The binder covered a surface of the DUF4326 domain-containing protein made mostly of loops, with a stretch of helix alongside. The loops presented neighboring lysines, an arginine, and a scattering of aromatic and aliphatic side chains, while the helix added polar and acidic groups. The binder was an antibody Fv, a paired heavy and light variable domain.

Target sequence: MPKVLNKKHDTIPLGEAVYIGRPTVYGNPFIIGQHGDRDEVIRKYAEYLIQNPDLMKQVRSELRGKDLVCWCAPEPCHGDVLLYYANFEEY

Starting design: VH: EVQLVQSGAEVKKPGSSVKVSCKASGYTFTDYEMHWVRQAPGQGLEWIGEIDPEEGVTNYNQKFKDRATLTVDKSTSTAYMELSSLRSEDTAVYYCARLPVPDTVTDDPIIWGQGTLVTVSS VL: DIQMTQSPSSVSASVGDRVTITCKASQGKISNVAWYQQKPGKSPKLLIYARNKRASGVPSRFSDSGSGTDFTLTISSLQPEDFATYFCQQFGVLPFTFGGGTKVEIK

Folding the sequences together gives this model.
Amino acid sequence: MPKVLNKKHDTIPLGEAVYIGRPTVYGNPFIIGQHGDRDEVIRKYAEYLIQNPDLMKQVRSELRGKDLVCWCAPEPCHGDVLLYYANFEEY
Amino acid sequence: EVQLVQSGAEVKKPGSSVKVSCKASGYTFTDYEMHWVRQAPGQGLEWIGEIDPEEGVTNYNQKFKDRATLTVDKSTSTAYMELSSLRSEDTAVYYCARLPVPDTVTDDPIIWGQGTLVTVSS
Amino acid sequence: DIQMTQSPSSVSASVGDRVTITCKASQGKISNVAWYQQKPGKSPKLLIYARNKRASGVPSRFSDSGSGTDFTLTISSLQPEDFATYFCQQFGVLPFTFGGGTKVEIK
């Protein structure tokens, strides 16, 4: 089952897991402290992704079935949002 | 001002080792990963590996994993790259580069050191 | 490992020309690449990342495009200070590999 991995703490499958931090297009543009607390920043990221259909299409096509690599796990982060939309049907 | 200042040029013999330092200033050292990249004369850039300075966790390019060792000294905000069993093809400029950790930083995502020329010749 | 094949290896151009440089990933789908400029004897300088986000001080004549496996850097009107070597770097999967470089020379 795909999961969010932390570059600091997890063994990262080289060549397989997809990095989702900066400087990629998947990086979270919302900053904890400036744009809200952690929960609010994650909610803003979900809204941002929904309002960007081209990025959402890219998420579904590129990230489906892939472990994602970030800095935040196991803390909640934008990686959880990406994992959800990449792997679940909208029906 | 964010700066990465590297140690000076080195001339080494084949079979020896080199240890290049990269002193960071102007930011919280443990908030960012340090990457090491090299460039042979007239050639492109080659990623050596990365280290998380907070935990010391490393990831290496498979090509270098048996010869490269990345370390940090948090008390001096300094990263180190050691390359052993040197060969003439290891002659290159070696760079440290900072990447964001965590994703909450708004600065430019990548800052480079000035480079360290390592020459391996008999 | 993903190999980034960069083309052309060099280009001769005049001030005012439009220059296009490409990087192609050997496998997988990459969201974007970072682009660097390097002048002789200097370290690389970040130009563009995260699809058209310019680093501080980078002029608007630099842009990028692409997705999947094919990416381009465009200099819309070449200036004298733009004669340099350009590299791409992928951040899709570890290890974060570079393209071989494109030297932009004065014609």

All structures and binding effects described here were computed from modeled interfaces, not measured. Binder residues carry the prefix H: or L: for the heavy or light chain, and target residues have no prefix. Numbering runs sequentially along each chain and follows no antibody scheme.

In the starting model, acidic heavy-chain residues faced K7 and K8, and CDR-H3 reached R22. The light chain lay over the loop residues between I12 and Y26 and extended to Q58 and E62 on the helix. Each trial was compared with the baseline, the best design up to that point.

## Trial 1: L:N32→K

The swap L:N32→K was classified as reducing predicted affinity. In CDR-L1, the asparagine had hydrogen-bonded to the backbone of P23 and V25 and rested against T24 and V25. The variant could not be placed reliably, so the lysine's contacts were unknown. A short amide probably suited this close approach to the target backbone better than a long, charged chain. The baseline stayed as it was.

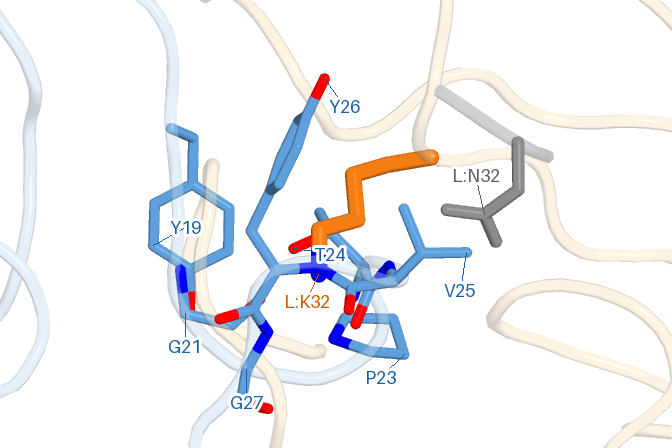
L:N32→K laid onto the earlier design's pose, with the old side chain in gray, the new one in orange, and target residues including P23, T24 and V25 in blue. Here and below, any dashes link polar atoms that lie close in one sampled model; the text goes by what most predictions agree on, which may be fewer bonds.

## Trial 2: H:E33→T and L:F96→R

H:E33→T and L:F96→R, applied together, yielded a binder predicted to be looser. H:E33 had formed a salt bridge with K7 and touched W71, while L:F96 had leaned on Y19. No dependable pose emerged for the variant. Removing an acid near K7 and replacing an aromatic ring with a cation were both plausible costs, but the trial could not separate them. Neither swap was kept.

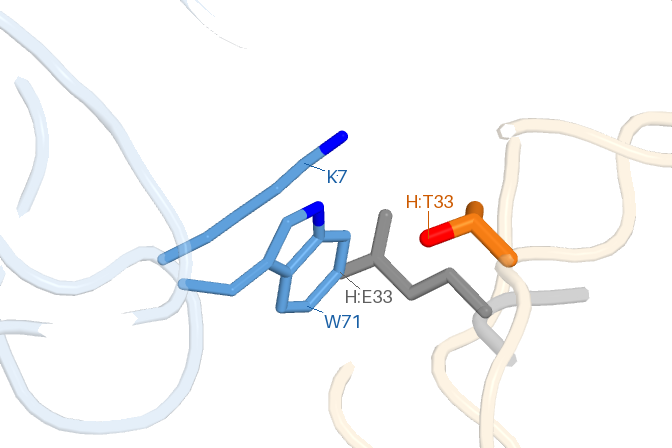
H:E33→T beside target residues K7 and W71.

## Trial 3: L:Y49→R

Modeling suggested that, upon L:Y49→R, the binder lost affinity for the target. This framework tyrosine had lain against P23, and aromatic rings generally pair well with proline. Arginine may have been a poor substitute for that flat surface, although its placement was too uncertain to tell. The tyrosine stayed.

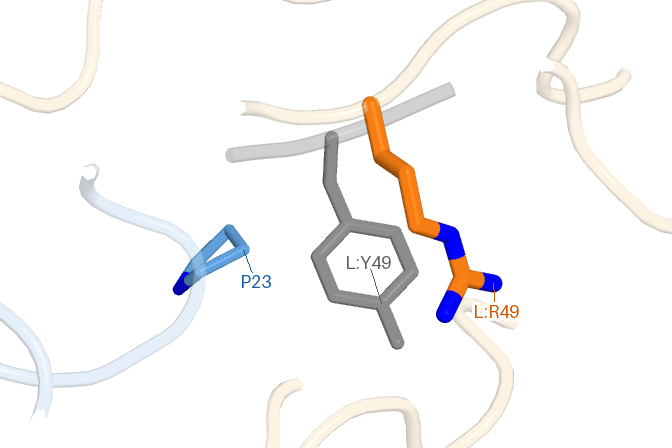
L:Y49→R beside target residue P23.

## Trial 4: H:D103→F and L:Y49→W

The model output for H:D103→F with L:Y49→W was impaired binding. H:D103, in CDR-H3, had only grazed R22, N28 and W71, and L:Y49 had met P23. Both swaps added bulk, and one removed a negative charge near R22. With the swaps combined and no trustworthy pose, neither could be blamed individually. Both were dropped.

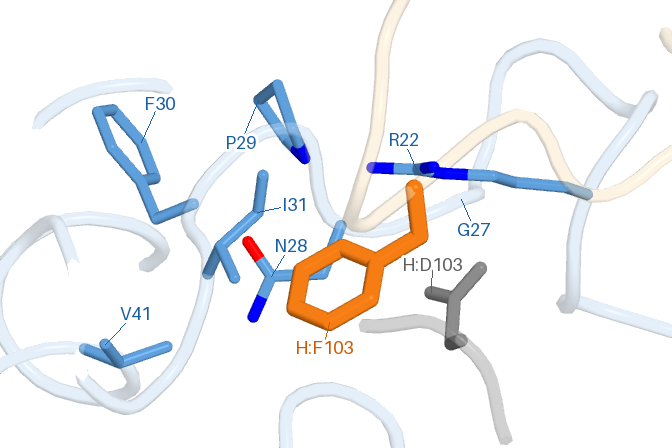
H:D103→F laid onto the earlier design's pose, among target residues including R22, N28 and I31.

## Trial 5: H:D103→N

The mutant H:D103→N was predicted to be roughly affinity-neutral. Asparagine kept the approximate size of the aspartate while giving up its charge. The result suggested that the charge mattered little in this baseline, consistent with its faint contact with R22, N28 and W71, though the variant's pose was uncertain. The aspartate was retained.

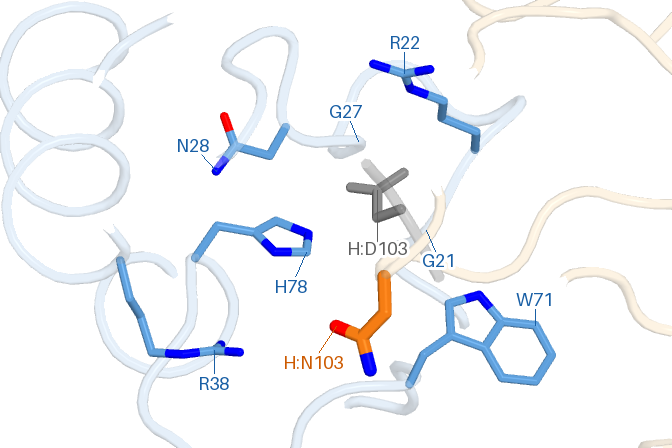
H:D103→N laid onto the earlier design's pose, among target residues including R22, N28 and W71.

## Trial 6: H:P100→L

H:P100→L, applied to the baseline, yielded a tighter predicted binder. The CDR-H3 proline had scarcely reached Y19, R22 and W71, whereas leucine packed against K7, Y19 and W71. Its longer nonpolar side chain probably filled space between the aromatic rings and the lysine's hydrocarbon stem, and removing proline may also have let the loop adjust.

Elsewhere, H:V101 gained a main-chain hydrogen bond with R22, H:T30 gained a backbone hydrogen bond to K8, and H:E33 settled against K7. The light chain gave up the contact of L:K29 with E62 and the backbone bond of L:A50 with P23. This variant became the baseline.

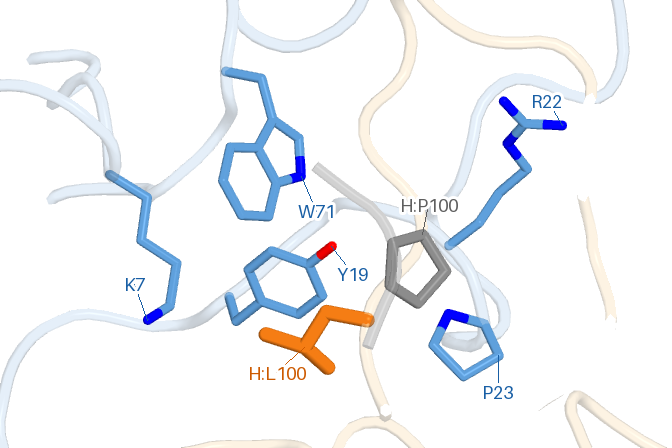
H:P100→L, with the old binder laid onto the new pose, near target residues K7, Y19, R22 and W71.

## Trial 7: H:V105→K

Modeling suggested that, with H:V105→K, the binder gained affinity. Both valine and lysine made a backbone hydrogen bond to R22, so the contacts at this CDR-H3 position did not explain the gain. A new backbone hydrogen bond from H:V101 to W71 hinted at an indirect effect on the loop. The swap was carried forward.

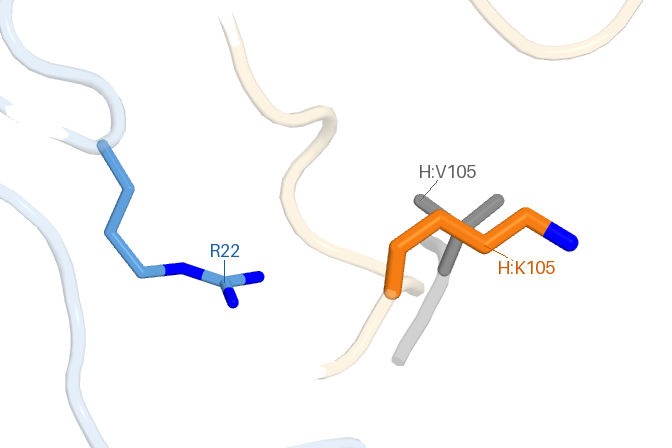
H:V105→K beside target residue R22.

## Trial 8: H:L100→K

For H:L100→K, the model indicated severely impaired binding. Lysine still lay against Y19 and W71, but where leucine had packed against K7, it put a positive charge close to that residue's own. L:L94 also lost contact with I12. Repulsion, together with the cost of partly burying a charge, was the likely cause. Of proline, leucine and lysine, only leucine offered both reach and a nonpolar tip, and it remained in the baseline.

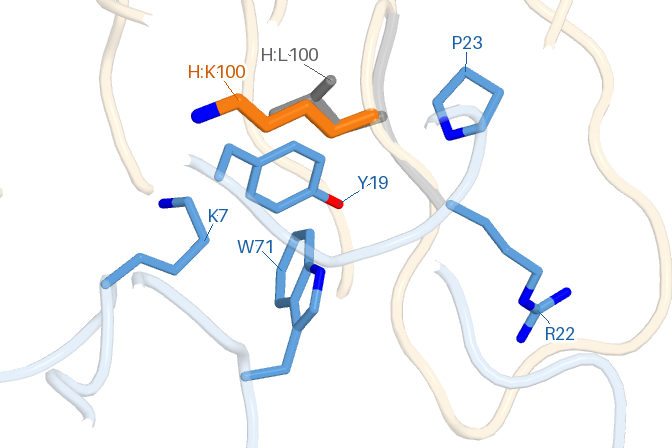
H:L100→K among target residues K7, Y19, R22 and W71.

## Trial 9: L:G92→H

The swap L:G92→H was classified as enhancing predicted affinity. The CDR-L3 glycine had formed a main-chain hydrogen bond with Y19. Histidine preserved it and added side-chain packing against V18, which plausibly accounted for some of the gain.

The backbone bond between L:A50 and P23 returned, H:T106 gained a backbone hydrogen bond to R22, and L:F96 reached K7. In exchange, H:V101 lost its bond to W71 and L:A50 its contact with V25. The histidine joined the baseline.

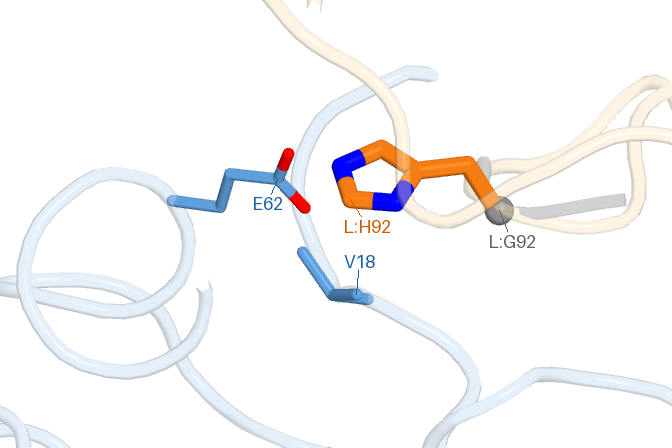
L:G92→H with target residues V18 and E62.

## Trial 10: H:E54→R

Applying H:E54→R gave a binder expected to hold the target more loosely. The CDR-H2 glutamate had packed against K8 and formed a salt bridge with it, while arginine found no lasting contact. K8 also lost its salt bridge with H:D52 and its hydrogen bond with H:T30, and H:D103 lost a bond to the backbone of W71, although L:A50 regained V25. Reversing the charge appeared to unsettle the whole network around K8. The glutamate stayed.

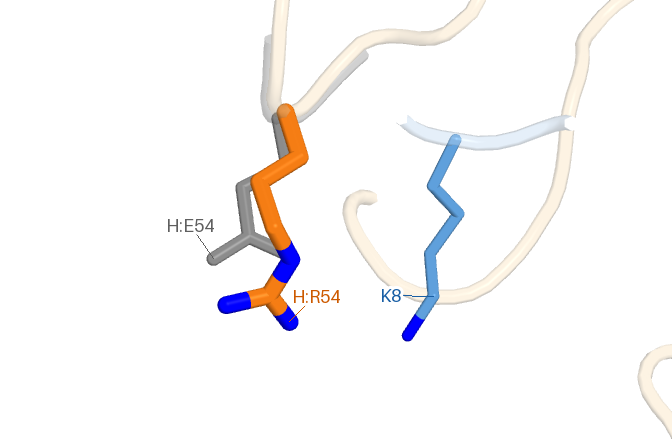
H:E54→R beside target residue K8.

## Trial 11: L:I30→R

Modeling suggested that, upon L:I30→R, the binder lost affinity. The CDR-L1 isoleucine had only brushed Q58 and E62. Arginine packed against both and made a backbone hydrogen bond to E62, but L:S31 lost its contacts with Y26 and Q58, and L:A50 lost its bond with P23. The new contacts with the helix seemed to come at the expense of more useful ones nearby. The swap was not kept.

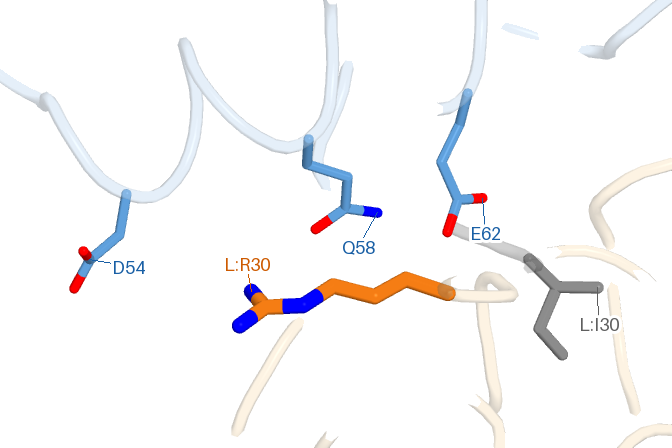
L:I30→R with target residues D54, Q58 and E62.

## Trial 12: H:V101→K

The model output for H:V101→K was greatly impaired binding. In CDR-H3, valine had packed against R22 and shared a main-chain hydrogen bond with it. Lysine did neither, lying instead against W71 with its charge near K8. The bonds from H:T30 and H:D52 to K8 disappeared, as did the packing of H:L100 against K7. New contacts of H:V57 with K8 and H:P109 with P23 evidently did not compensate. Charge repulsion and the lost hold on R22 probably both contributed, and the baseline was unchanged.

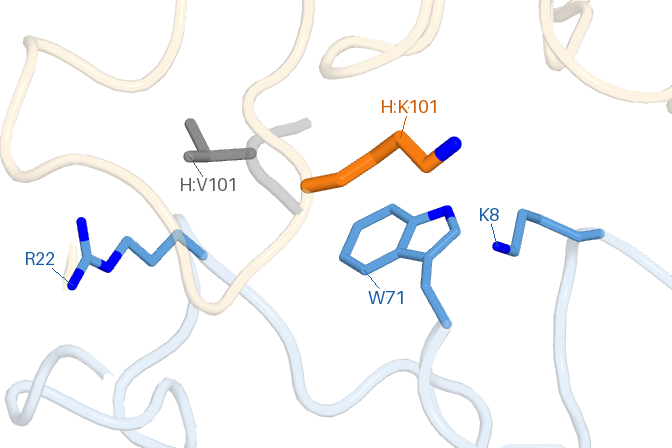
H:V101→K among target residues K8, R22 and W71.

## Trial 13: H:V101→I

The mutant H:V101→I was classified as about neutral for predicted affinity. Isoleucine reproduced both the main-chain bond and the packing with R22. Read alongside the lysine variant, this suggested that the position suited a branched, nonpolar residue, with little to gain from an extra carbon. Valine was retained.

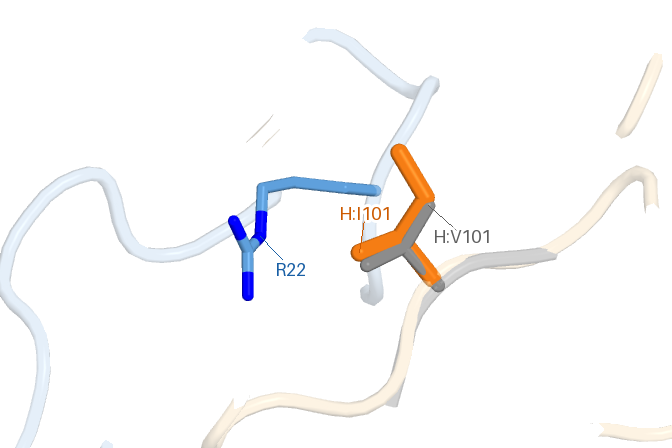
H:V101→I beside target residue R22.

## Trial 14: L:R51→Q

L:R51→Q yielded a binder predicted to be roughly equivalent to the baseline. The CDR-L2 arginine had touched V25 and hydrogen-bonded to Q58, and glutamine kept only the contact with V25. That hydrogen bond therefore seemed to contribute little overall, as is common when water can serve as an alternative partner. The arginine stayed.

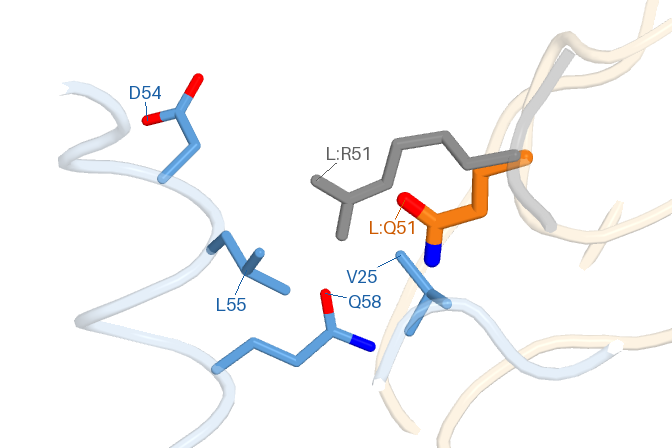
L:R51→Q with target residues V25, D54, L55 and Q58.

## Trial 15: L:V33→P and L:F96→W

Modeling suggested that, upon L:V33→P and L:F96→W together, the binder gained affinity. Neither valine nor proline at L:33 made a persistent target contact. In CDR-L3, tryptophan kept the phenylalanine's packing against Y19 but not its contact with K7. Meanwhile, L:N32 gained a hydrogen bond to Q58 and lost its bond to the backbone of V25, and L:S31 lost its bond to Q58.

Proline may have reshaped CDR-L1, or the larger ring may have fitted Y19 better, but neither swap was tested alone. Both were carried forward.

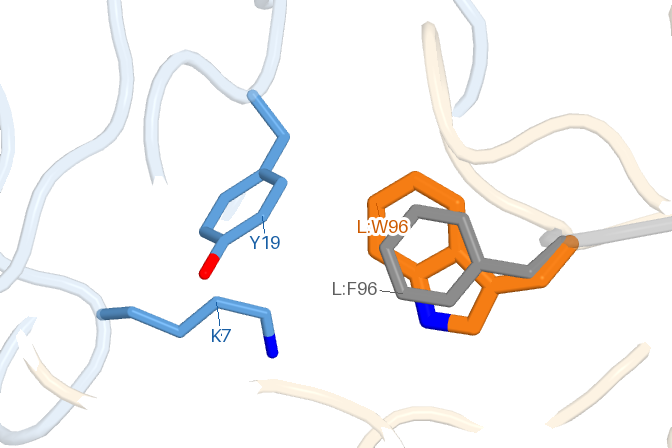
L:F96→W beside target residues K7 and Y19.

## Trial 16: H:E55→W

For H:E55→W, the model indicated essentially unaltered binding. The CDR-H2 glutamate had rested against H9 of the target, and tryptophan rested against K8 instead. Unlike its neighbor H:E54, this glutamate had formed no salt bridge, which may explain why its charge was dispensable. The baseline was kept.

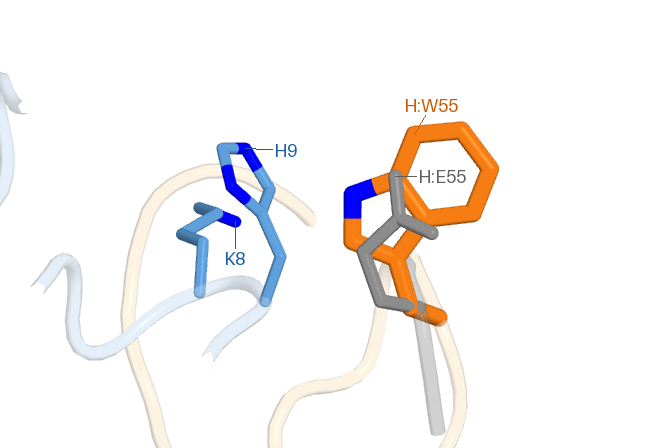
H:E55→W beside target residues K8 and H9.

## The resulting design and its lessons

The best design overall came from trial 15 and carried H:P100→L, H:V105→K, L:V33→P, L:G92→H and L:F96→W. Its predicted binding was far better than that of the starting design, and its interface was modeled with confidence.

Final design: VH: EVQLVQSGAEVKKPGSSVKVSCKASGYTFTDYEMHWVRQAPGQGLEWIGEIDPEEGVTNYNQKFKDRATLTVDKSTSTAYMELSSLRSEDTAVYYCARLLVPDTKTDDPIIWGQGTLVTVSS VL: DIQMTQSPSSVSASVGDRVTITCKASQGKISNPAWYQQKPGKSPKLLIYARNKRASGVPSRFSDSGSGTDFTLTISSLQPEDFATYFCQQFHVLPWTFGGGTKVEIK

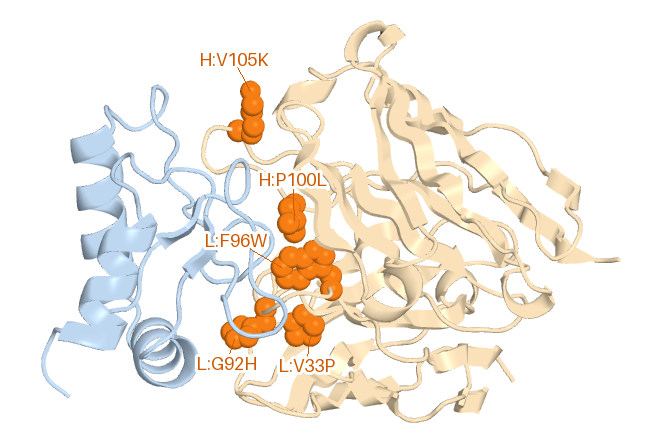
The whole final complex, with the target in pale blue, the binder in pale orange, and side chains that differ from the start as orange spheres.

On the heavy chain, the predictions favored acids facing the target's lysines: H:E33 and H:E50 at K7, and H:D52 and H:E54 at K8, although only H:E54 was tested alone. They favored leucine at H:100 against K7, Y19 and W71, and valine or isoleucine at H:101 against R22. CDR-H3 further held R22 through backbone hydrogen bonds and a salt bridge from H:D107.

On the light chain, they favored a short amide at L:32, tyrosine at L:49 against P23, and histidine at L:92, which covered V18 while keeping the main-chain bond with Y19. Proline at L:33 and tryptophan at L:96 were supported only as a pair. H:55 and L:51 tolerated the swaps tried.

Above all, the predictions argued against positive charge close to K7 or K8, and also against reaching for the helix at the cost of existing light-chain contacts. Lysine was favored at H:105, so the warning about charge was local: it applied where a cation displaced an acid or a nonpolar residue beside the target's lysines.